# Mutations in a minibinder against a Globicatella DUF3013 family protein

The target is a DUF3013 family protein from Globicatella.

Target sequence: MQQHNLLTYQHYLLEELYFHCEWQLSWQEDWHCIELVLQFEFENNNDIQLNLDQADETVLYECKVLFVDPQAAHFYTPNVIQRFVVDKTKGIPTGEVTAIFKYLKHKTSQAQAEWYDFIHDDSIDHFEITWQEQDYQIIKERLVQTNQYNQQALFLPIVD

Starting binder sequence: DAEILARALRRLTEFLRAFREAGGDEDALNEKMTIDPDTGELFVDPDALTDDELRRFAAASEEVPRLRRR

The two are predicted to dock like this:
Amino acid sequence: MQQHNLLTYQHYLLEELYFHCEWQLSWQEDWHCIELVLQFEFENNNDIQLNLDQADETVLYECKVLFVDPQAAHFYTPNVIQRFVVDKTKGIPTGEVTAIFKYLKHKTSQAQAEWYDFIHDDSIDHFEITWQEQDYQIIKERLVQTNQYNQQALFLPIVD
Amino acid sequence: DAEILARALRRLTEFLRAFREAGGDEDALNEKMTIDPDTGELFVDPDALTDDELRRFAAASEEVPRLRRR
């Protein structure tokens, strides 16, 4: 197998971009799936009653992004906000992965401010971290326009 | 490890509640869910779920990340 390992590059990006949340990156071998879990601790210091079983001052929140082999069985796990198809023979361009992780860095860096607005503004009826494709495309297009979109393919760490 | 498992059980409880609110049998789903003891990851074997359970799993997955005022 070539050295262009998707998992290794993703780990590098998570460290290099310095995410403002905790993260876990793992290879789910049985499903040929890379799973990125992003984890947040939000303070509920305005006495807001939420639709949670436990009303603690600290709310644990997570969301997930998957990189999946389309030929493998589907990985059923809660909290997935986006899935990316990575064909095991074509891979995924390095530039695409860079754009994805830059988008996620941007999105996650806004989470605490969005949470603050939610707990302090009654007109905001819910809080959720979602994938916004239009915002992602802006980041991707910037990489392309500045010659930073590397076409070299990265591959799932499938071992035969 | 004890901390990882405690957090995983809390997330499982919240998801099972969302599944019940979507019309599912939370006891039946609980018997089918897996917790990875090393990571605390929650998942299910799709072959163990009925079509109705898959639909309600999807509905719960959309609901559980939405935090609302009660």

All structures and changes in binding described here are computed predictions, not experimental observations.

## Candidate 1: E14M + L67Y + R69L

There is reason to expect that E14M + L67Y + R69L binds far more weakly than the starting design, which remains the template (the best design so far). In the template, binder Leu67 sits against target Leu52, Tyr61, Trp115 and Phe127, binder Arg69 forms a salt bridge with target Asp122, and binder Glu14 only grazes the surface. The candidate cannot be placed reliably on the target. Crowding of the hydrophobic site or loss of the charge pair could be responsible.

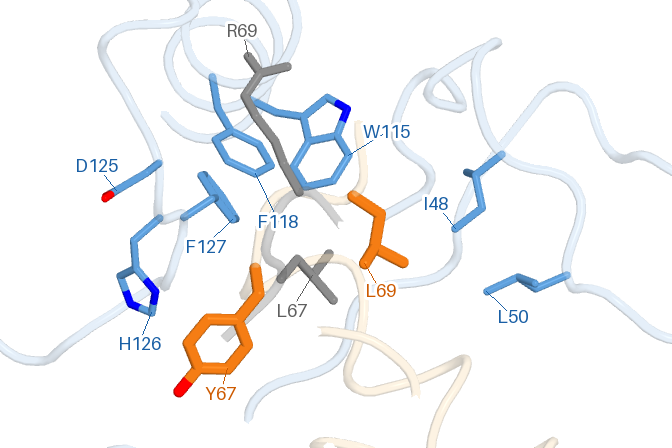
Binder mutations R69L and L67Y are shown with old side chains in gray, new ones in orange, and target residues, including Ile48, Trp115, Phe118 and Phe127, in blue. In every panel, a dashed line is a polar contact in that particular model; the discussion ignores those that don't recur across predictions.

## Candidate 2: R17M + F43Y + L67H

The R17M + F43Y + L67H variant is predicted to bind much less tightly than the template. It removes the salt bridge from binder Arg17 to target Asp53, adds a hydroxyl to the ring lying against target Trp31 and Phe75, and makes binder position 67 more polar. No dependable complex emerges, and the effects cannot be separated.

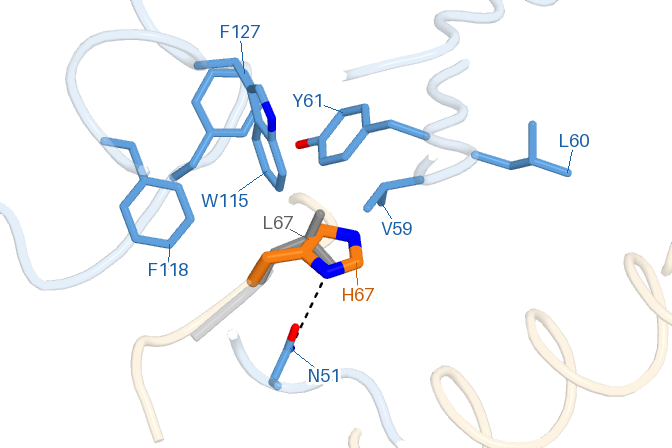
Binder mutation L67H is shown with target residues including Tyr61, Trp115 and Phe127.

## Candidate 3: E41S

For predicted binding, E41S is highly beneficial, and this candidate becomes the template. Binder Glu41 forms a salt bridge with target Lys64 but also lies close to the negative charge of target Glu35. The small, neutral serine hydrogen-bonds to Glu35 instead, which suggests that relieving the repulsion is worth more than the salt bridge. Elsewhere, binder Arg7 and Asp36 gain hydrogen bonds to target Gln39 and Gln28, respectively.

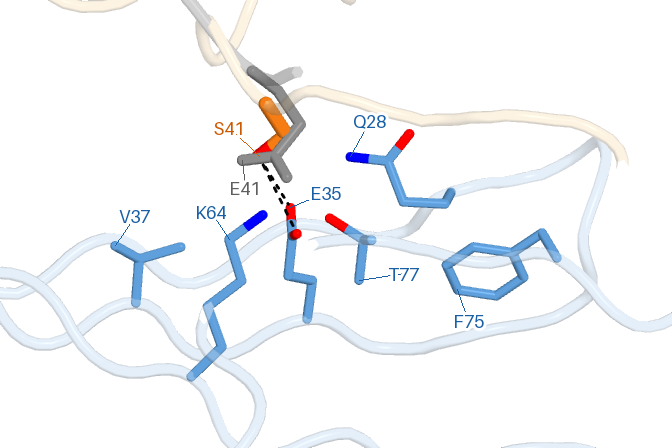
Binder mutation E41S is shown with target residues including Glu35, Lys64 and Thr77.

## Candidate 4: L54P + R68A

L54P + R68A is expected to weaken the complex greatly and is not retained. Binder Leu54, in the third helix, rests on target Tyr76, while binder Arg68 lies against target Asn51 and hydrogen-bonds to it through the backbone. The candidate's placement is uncertain. Alanine could keep those backbone bonds, so distortion of the helix by proline is a plausible, though unisolated, cause.

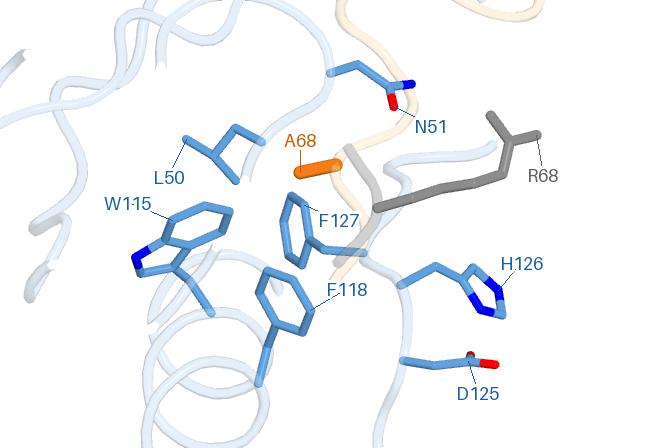
Binder mutation R68A is shown with target residues including Leu50, Asn51 and His126.

## Candidate 5: S41Y

The binder bearing S41Y is modelled as engaging the target far less tightly than the template does. The serine that hydrogen-bonds to target Glu35 is lost, and no trustworthy binding mode results. Tyrosine also carries a hydroxyl, so the likely difficulty is its bulky ring, which would hold that group much farther from the binder's second strand.

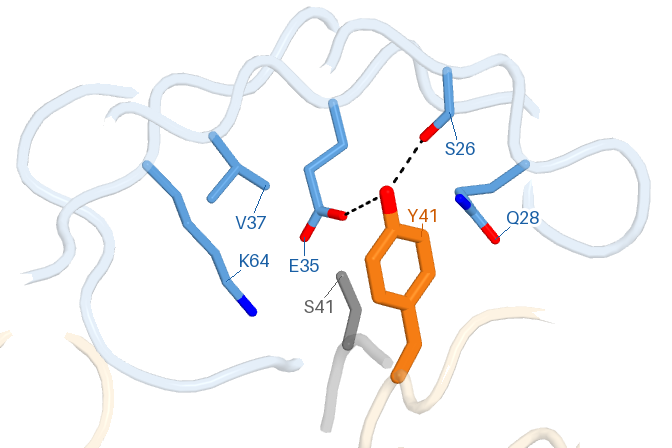
Binder mutation S41Y is shown with target residues including Glu35, Val37 and Lys64.

## Candidate 6: F57P + R68P

There is reason to expect that F57P + R68P makes binding much weaker. In the template, binder Phe57 contacts target Tyr76 from the third helix, and binder Arg68 pairs its backbone with that of target Asn51. Proline lacks an amide hydrogen and restricts the chain, so it could disturb either arrangement, but the modelled complex is too uncertain to show this.

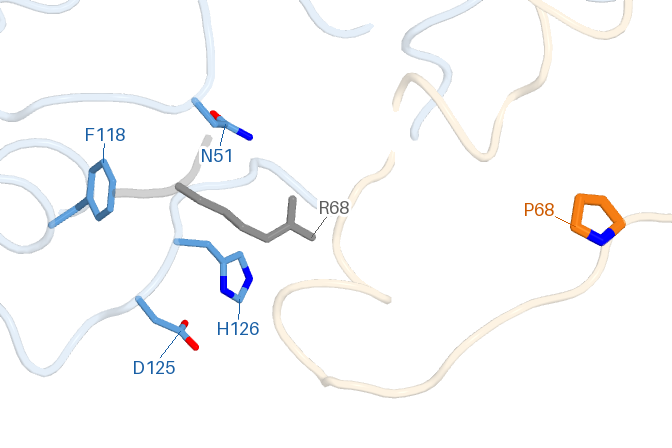
Binder mutation R68P, with the variant laid onto the template's pose, is shown with target Asn51, Phe118, Asp125 and His126.

## Candidate 7: R11L + L54I + F57V

The R11L + L54I + F57V variant is predicted to bind more tightly than the template and replaces it. In the first helix, binder Leu11 gives up arginine's salt bridge to target Glu62 and hydrogen bond to the target Leu60 backbone, yet still lies against Glu62. In the third helix, binder Val57 keeps contact with target Tyr76, which binder Ile54 only brushes. These contacts do not explain the gain, and this comparison alone credits no single mutation.

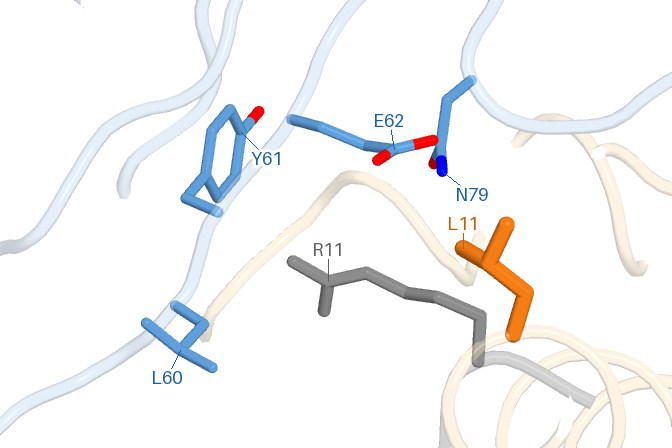
Binder mutation R11L is shown with target Leu60, Tyr61, Glu62 and Asn79.

## Candidate 8: L11R

For computed binding, L11R is very harmful, so the template keeps Leu11 against target Glu62. Restoring arginine while binder Ile54 and Val57 remain leaves no credible docked arrangement. Although arginine can pair with Glu62, this site appears to prefer a compact hydrophobic side chain, perhaps because it costs less to remove from water.

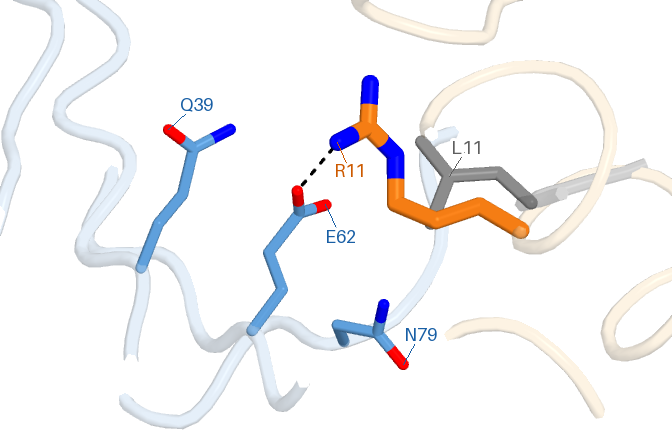
Binder mutation L11R is shown with target Gln39, Glu62 and Asn79.

## Candidate 9: L11W + F43L

L11W + F43L is expected to destabilize the complex severely. In the template, binder Leu11 meets target Glu62, and binder Phe43 spans target Gln28, Trp31, Phe75 and Thr77. The candidate has no well-defined position on the target. Tryptophan may be too large for the first site, or leucine a poor substitute for a flat ring at the second.

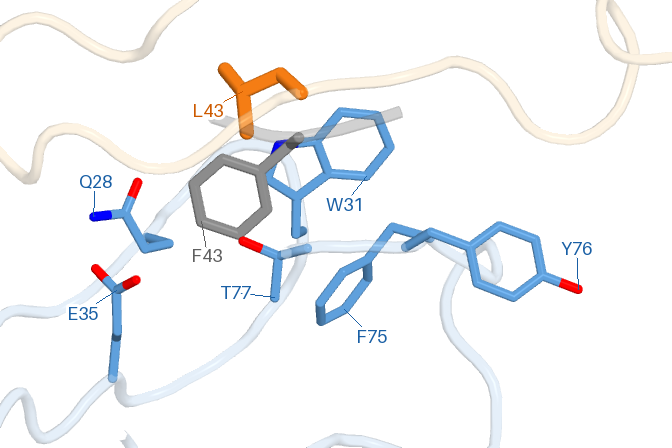
Binder mutation F43L, with the variant laid onto the template's pose, is shown with target residues including Trp31 and Phe75.

## Candidate 10: S41E + P46I + L67R

The binder bearing S41E + P46I + L67R is predicted to hold the target far less tightly than the template does. The mutations return an acid to the position facing target Glu35, replace the proline lying along target His74, Phe75 and Tyr76, and put a charge where leucine meets target Trp115 and Phe127. Each could be unfavorable, but the new contacts cannot be assigned reliably.

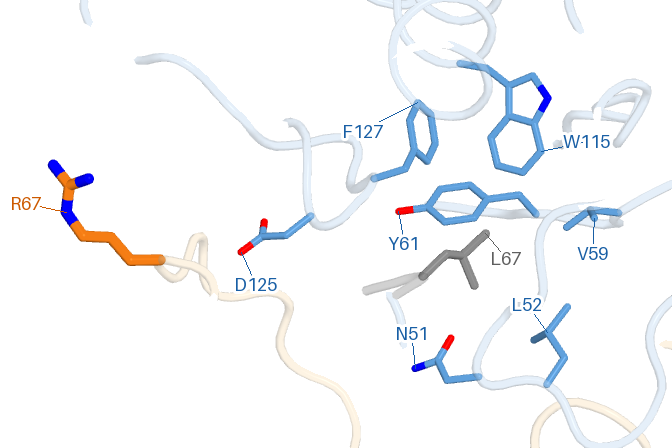
Binder mutation L67R, with the variant laid onto the template's pose, is shown with target residues including Leu52, Tyr61, Trp115 and Phe127.

## Candidate 11: S41E

There is reason to expect that S41E alone makes binding much weaker. Binder Glu41 regains its salt bridge with target Lys64 and hydrogen-bonds to target Thr77, but the hydrogen bond to target Glu35 gives way to a close approach of like charges. Binder Asp36 and Phe43 also lose contact with target Gln28. This mirrors candidate 3 and supports the inference that a salt bridge here does not repay the neighboring repulsion.

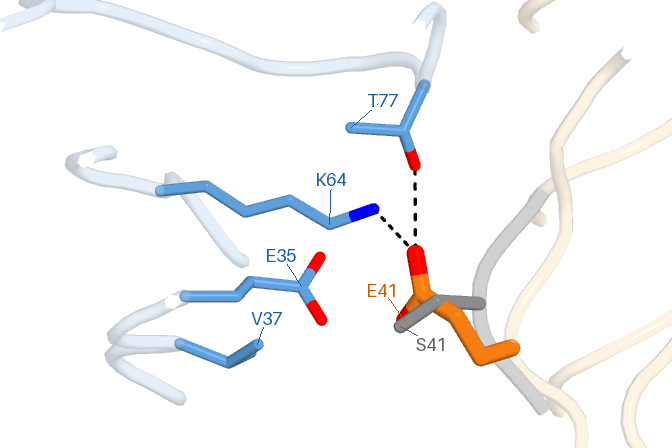
Binder mutation S41E is shown with target Glu35, Val37, Lys64 and Thr77.

## Candidate 12: I4A + F43R + D45N

The I4A + F43R + D45N variant is computed to bind much less tightly than the template. Before mutation, binder Ile4 has no consistent target contact, whereas binder Phe43 and Asp45 both lean on target Trp31. Replacing phenylalanine with a flexible, charged side chain may spoil this aromatic patch, although the mutations are not separated and no reliable complex is obtained.

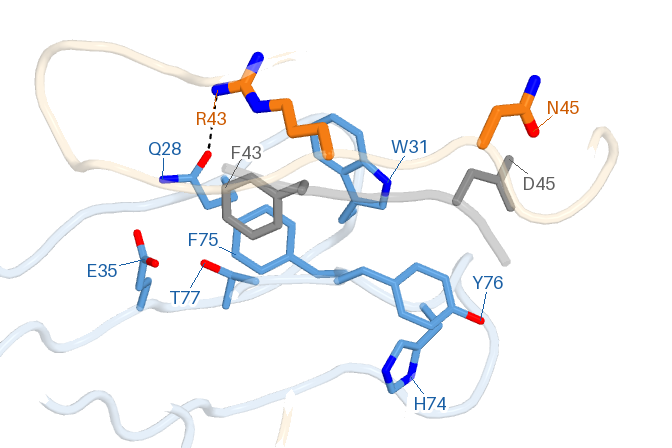
Binder mutations F43R and D45N are shown with target residues including Trp31, His74 and Phe75.

## Candidate 13: I54L + V57F

For predicted binding, I54L + V57F is beneficial, and the candidate becomes the template. Both positions recover their starting residues. Binder Leu54 rests on target Tyr76 where isoleucine hardly reaches it, and binder Phe57 extends to target Pro78 as well as Tyr76. Binder Ile4 also gains contacts with target Glu22, Gln24 and Gln39.

Better reach, or the better helix compatibility of residues without a beta branch, may explain the joint effect. This design differs from candidate 3 only by R11L, so its advantage over that candidate belongs to binder Leu11.

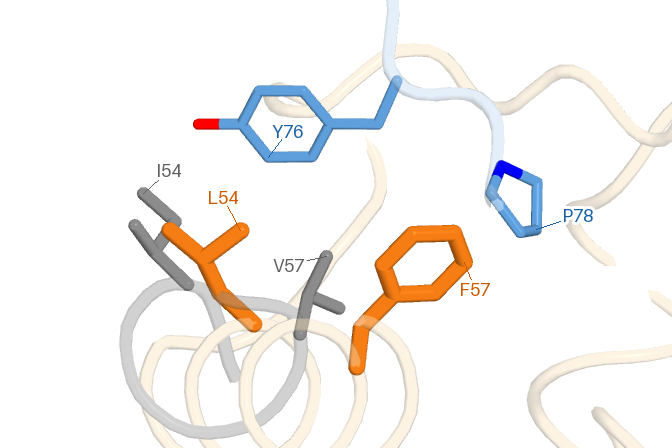
Binder mutations V57F and I54L are shown with target Tyr76 and Pro78.

## Candidate 14: R7T + E63S + L67W

R7T + E63S + L67W is expected to weaken the complex greatly. In the template, binder Arg7 forms a salt bridge with target Glu41, binder Glu63 hydrogen-bonds to target Asn51, and binder Leu67 occupies its hydrophobic site. The shorter side chains may fail to reach their partners, and tryptophan may not fit, but the candidate's geometry is too doubtful to decide.

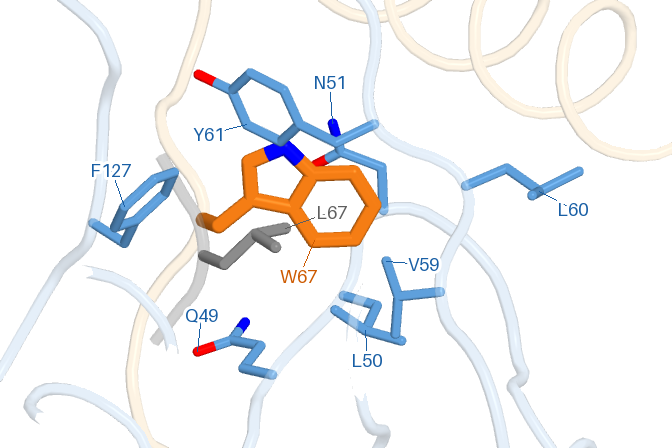
Binder mutation L67W is shown with target residues including Val59, Tyr61 and Phe127.

## Candidate 15: I4Y + T39R + F43L

The binder bearing I4Y + T39R + F43L is modelled as engaging the target far less tightly than the template does. The binder shifts, and its residue 4 leaves target Glu22 and Gln24 for Leu60, Tyr61 and Glu62. Binder residue 39 trades target Gln24 for Gln28, Trp31 and a salt bridge with Asp30. Binder Leu43 keeps target Trp31 but not Phe75, and binder Arg7 loses its salt bridge to target Glu41. The new contacts apparently fail to compensate for those displaced.

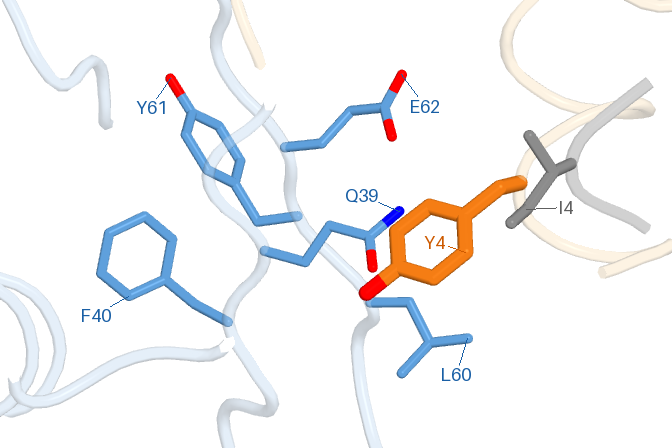
Binder mutation I4Y, with the template laid onto the new pose, is shown with target residues including Gln39, Leu60, Tyr61 and Glu62.

## Candidate 16: I4S + R68M

There is reason to expect that I4S + R68M makes binding much weaker. Binder Ser4 retains only target Gln24 among isoleucine's partners. Binder residue 68 leaves target Asn51 to lie against Val59, Tyr61, Trp115 and Phe127, taking up the backbone bond to Phe127 that binder Leu67 makes in the template. Binder Arg70 likewise adopts backbone partners of binder Arg69. The tail thus seems to slip by a residue, although either mutation may contribute to the loss.

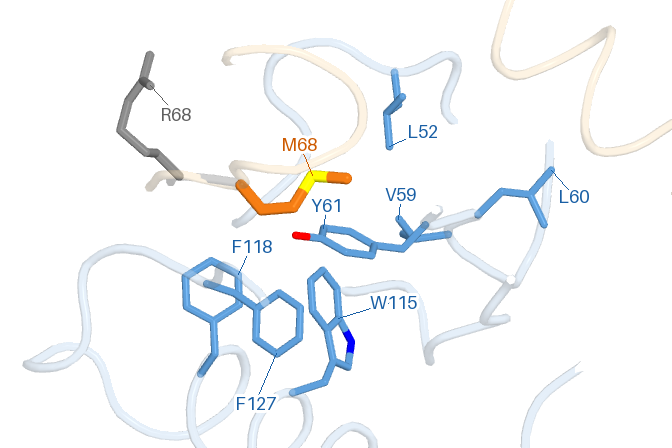
Binder mutation R68M is shown with target residues including Val59, Tyr61, Trp115 and Phe127.

## Candidate 17: D38S

Taken alone, D38S is predicted to leave binding about as tight as the template's, and it is not carried forward. Binder Asp38, in a loop, hydrogen-bonds to target Gln24 through its backbone, whereas serine makes only glancing contact. Neither that bond nor the acidic side chain appears to contribute much.

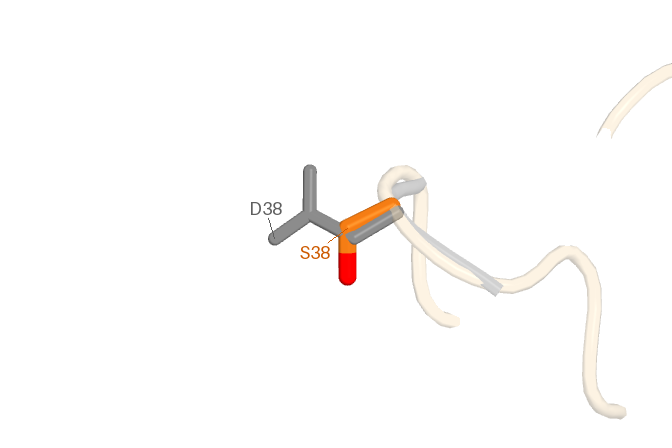
Binder mutation D38S is shown with no target residue close enough to be drawn.

## Candidate 18: R66N

For modelled binding, R66N is very harmful. Binder Arg66 lies against target His126 and hydrogen-bonds to it, while its backbone bonds to target Asn51. Asparagine instead contacts target Glu128, and binder Ile4 loses its contacts as well. Despite some gains elsewhere, the shorter side chain seems unable to secure the tail in the same way.

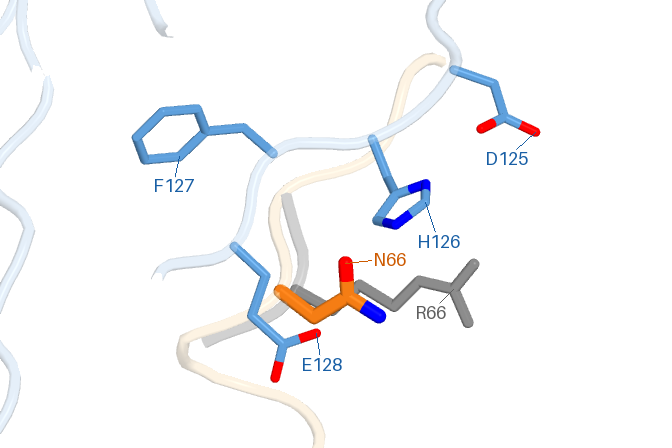
Binder mutation R66N is shown with target Asp125, His126, Phe127 and Glu128.

## Candidate 19: L42I

L42I is expected to weaken the complex, and the template is unchanged. Both residues, on the binder's second strand, make a backbone hydrogen bond to target Thr77 and touch target Pro78, so the local contacts do not explain the result. Binder Ile4 loses target Glu22 and Gln39 while binder Arg17 gains a salt bridge with target Asp53, hinting that the altered branching changes how the first helix sits.

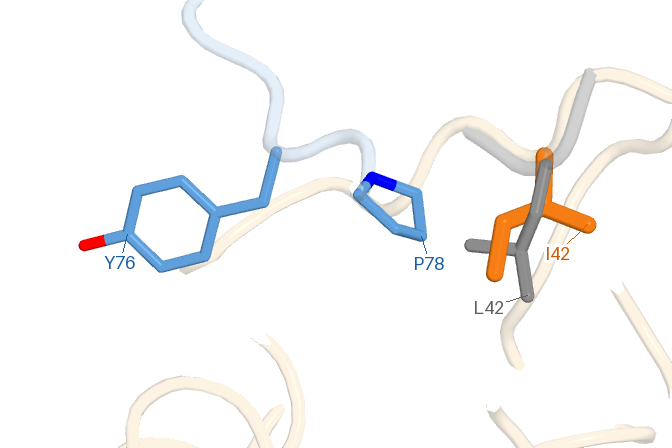
Binder mutation L42I is shown with target Tyr76 and Pro78.

## Final design: R11L + E41S

Candidate 13 is the best of the series. It differs from the starting design by R11L + E41S, has a confidently modelled interface and is predicted to bind far better.

Final binder sequence: DAEILARALRLLTEFLRAFREAGGDEDALNEKMTIDPDTGSLFVDPDALTDDELRRFAAASEEVPRLRRR

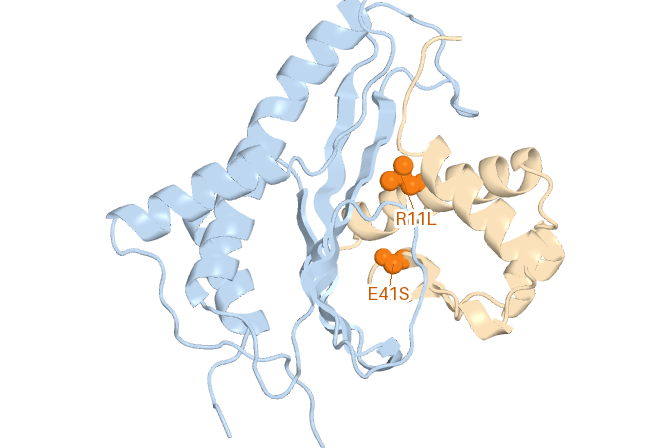
The whole final complex is shown with the target in pale blue, the binder in pale orange and the side chains changed by R11L + E41S as orange spheres.

## What the predictions favor against this target

The clearest preferences come from isolated mutations. Binder position 41 favors a small, neutral hydrogen-bonding residue: serine engages both target Glu35 and Lys64, whereas glutamate and tyrosine fare much worse. Binder position 11 favors leucine over arginine against target Leu60, Tyr61 and Glu62. The binder also does better with arginine than asparagine at 66, beside target His126, and with leucine than isoleucine at 42, beside target Pro78. Its position 38 accepts aspartate or serine.

Other preferences rest on combined mutations and are less certain. The predictions favor an aromatic binder Phe43 against target Trp31 and Phe75, and hydrophobic binder Leu54 and Phe57 against target Tyr76. In the first helix, they favor binder Ile4 beside target Gln39 and a positive binder Arg7 beside target Glu41. In the tail, they favor an aliphatic binder Leu67 among target Leu52, Tyr61, Trp115 and Phe127, with binder Arg68 backbone-paired to target Asn51 and binder Arg69 salt-bridged to target Asp122.

The predictions argue against placing an acid or a bulky ring opposite target Glu35. More tentatively, they disfavor proline at binder positions 54, 57 and 68, charged or aromatic residues at 67, and a hydrophobic residue at 68 that could compete for the neighboring leucine's site.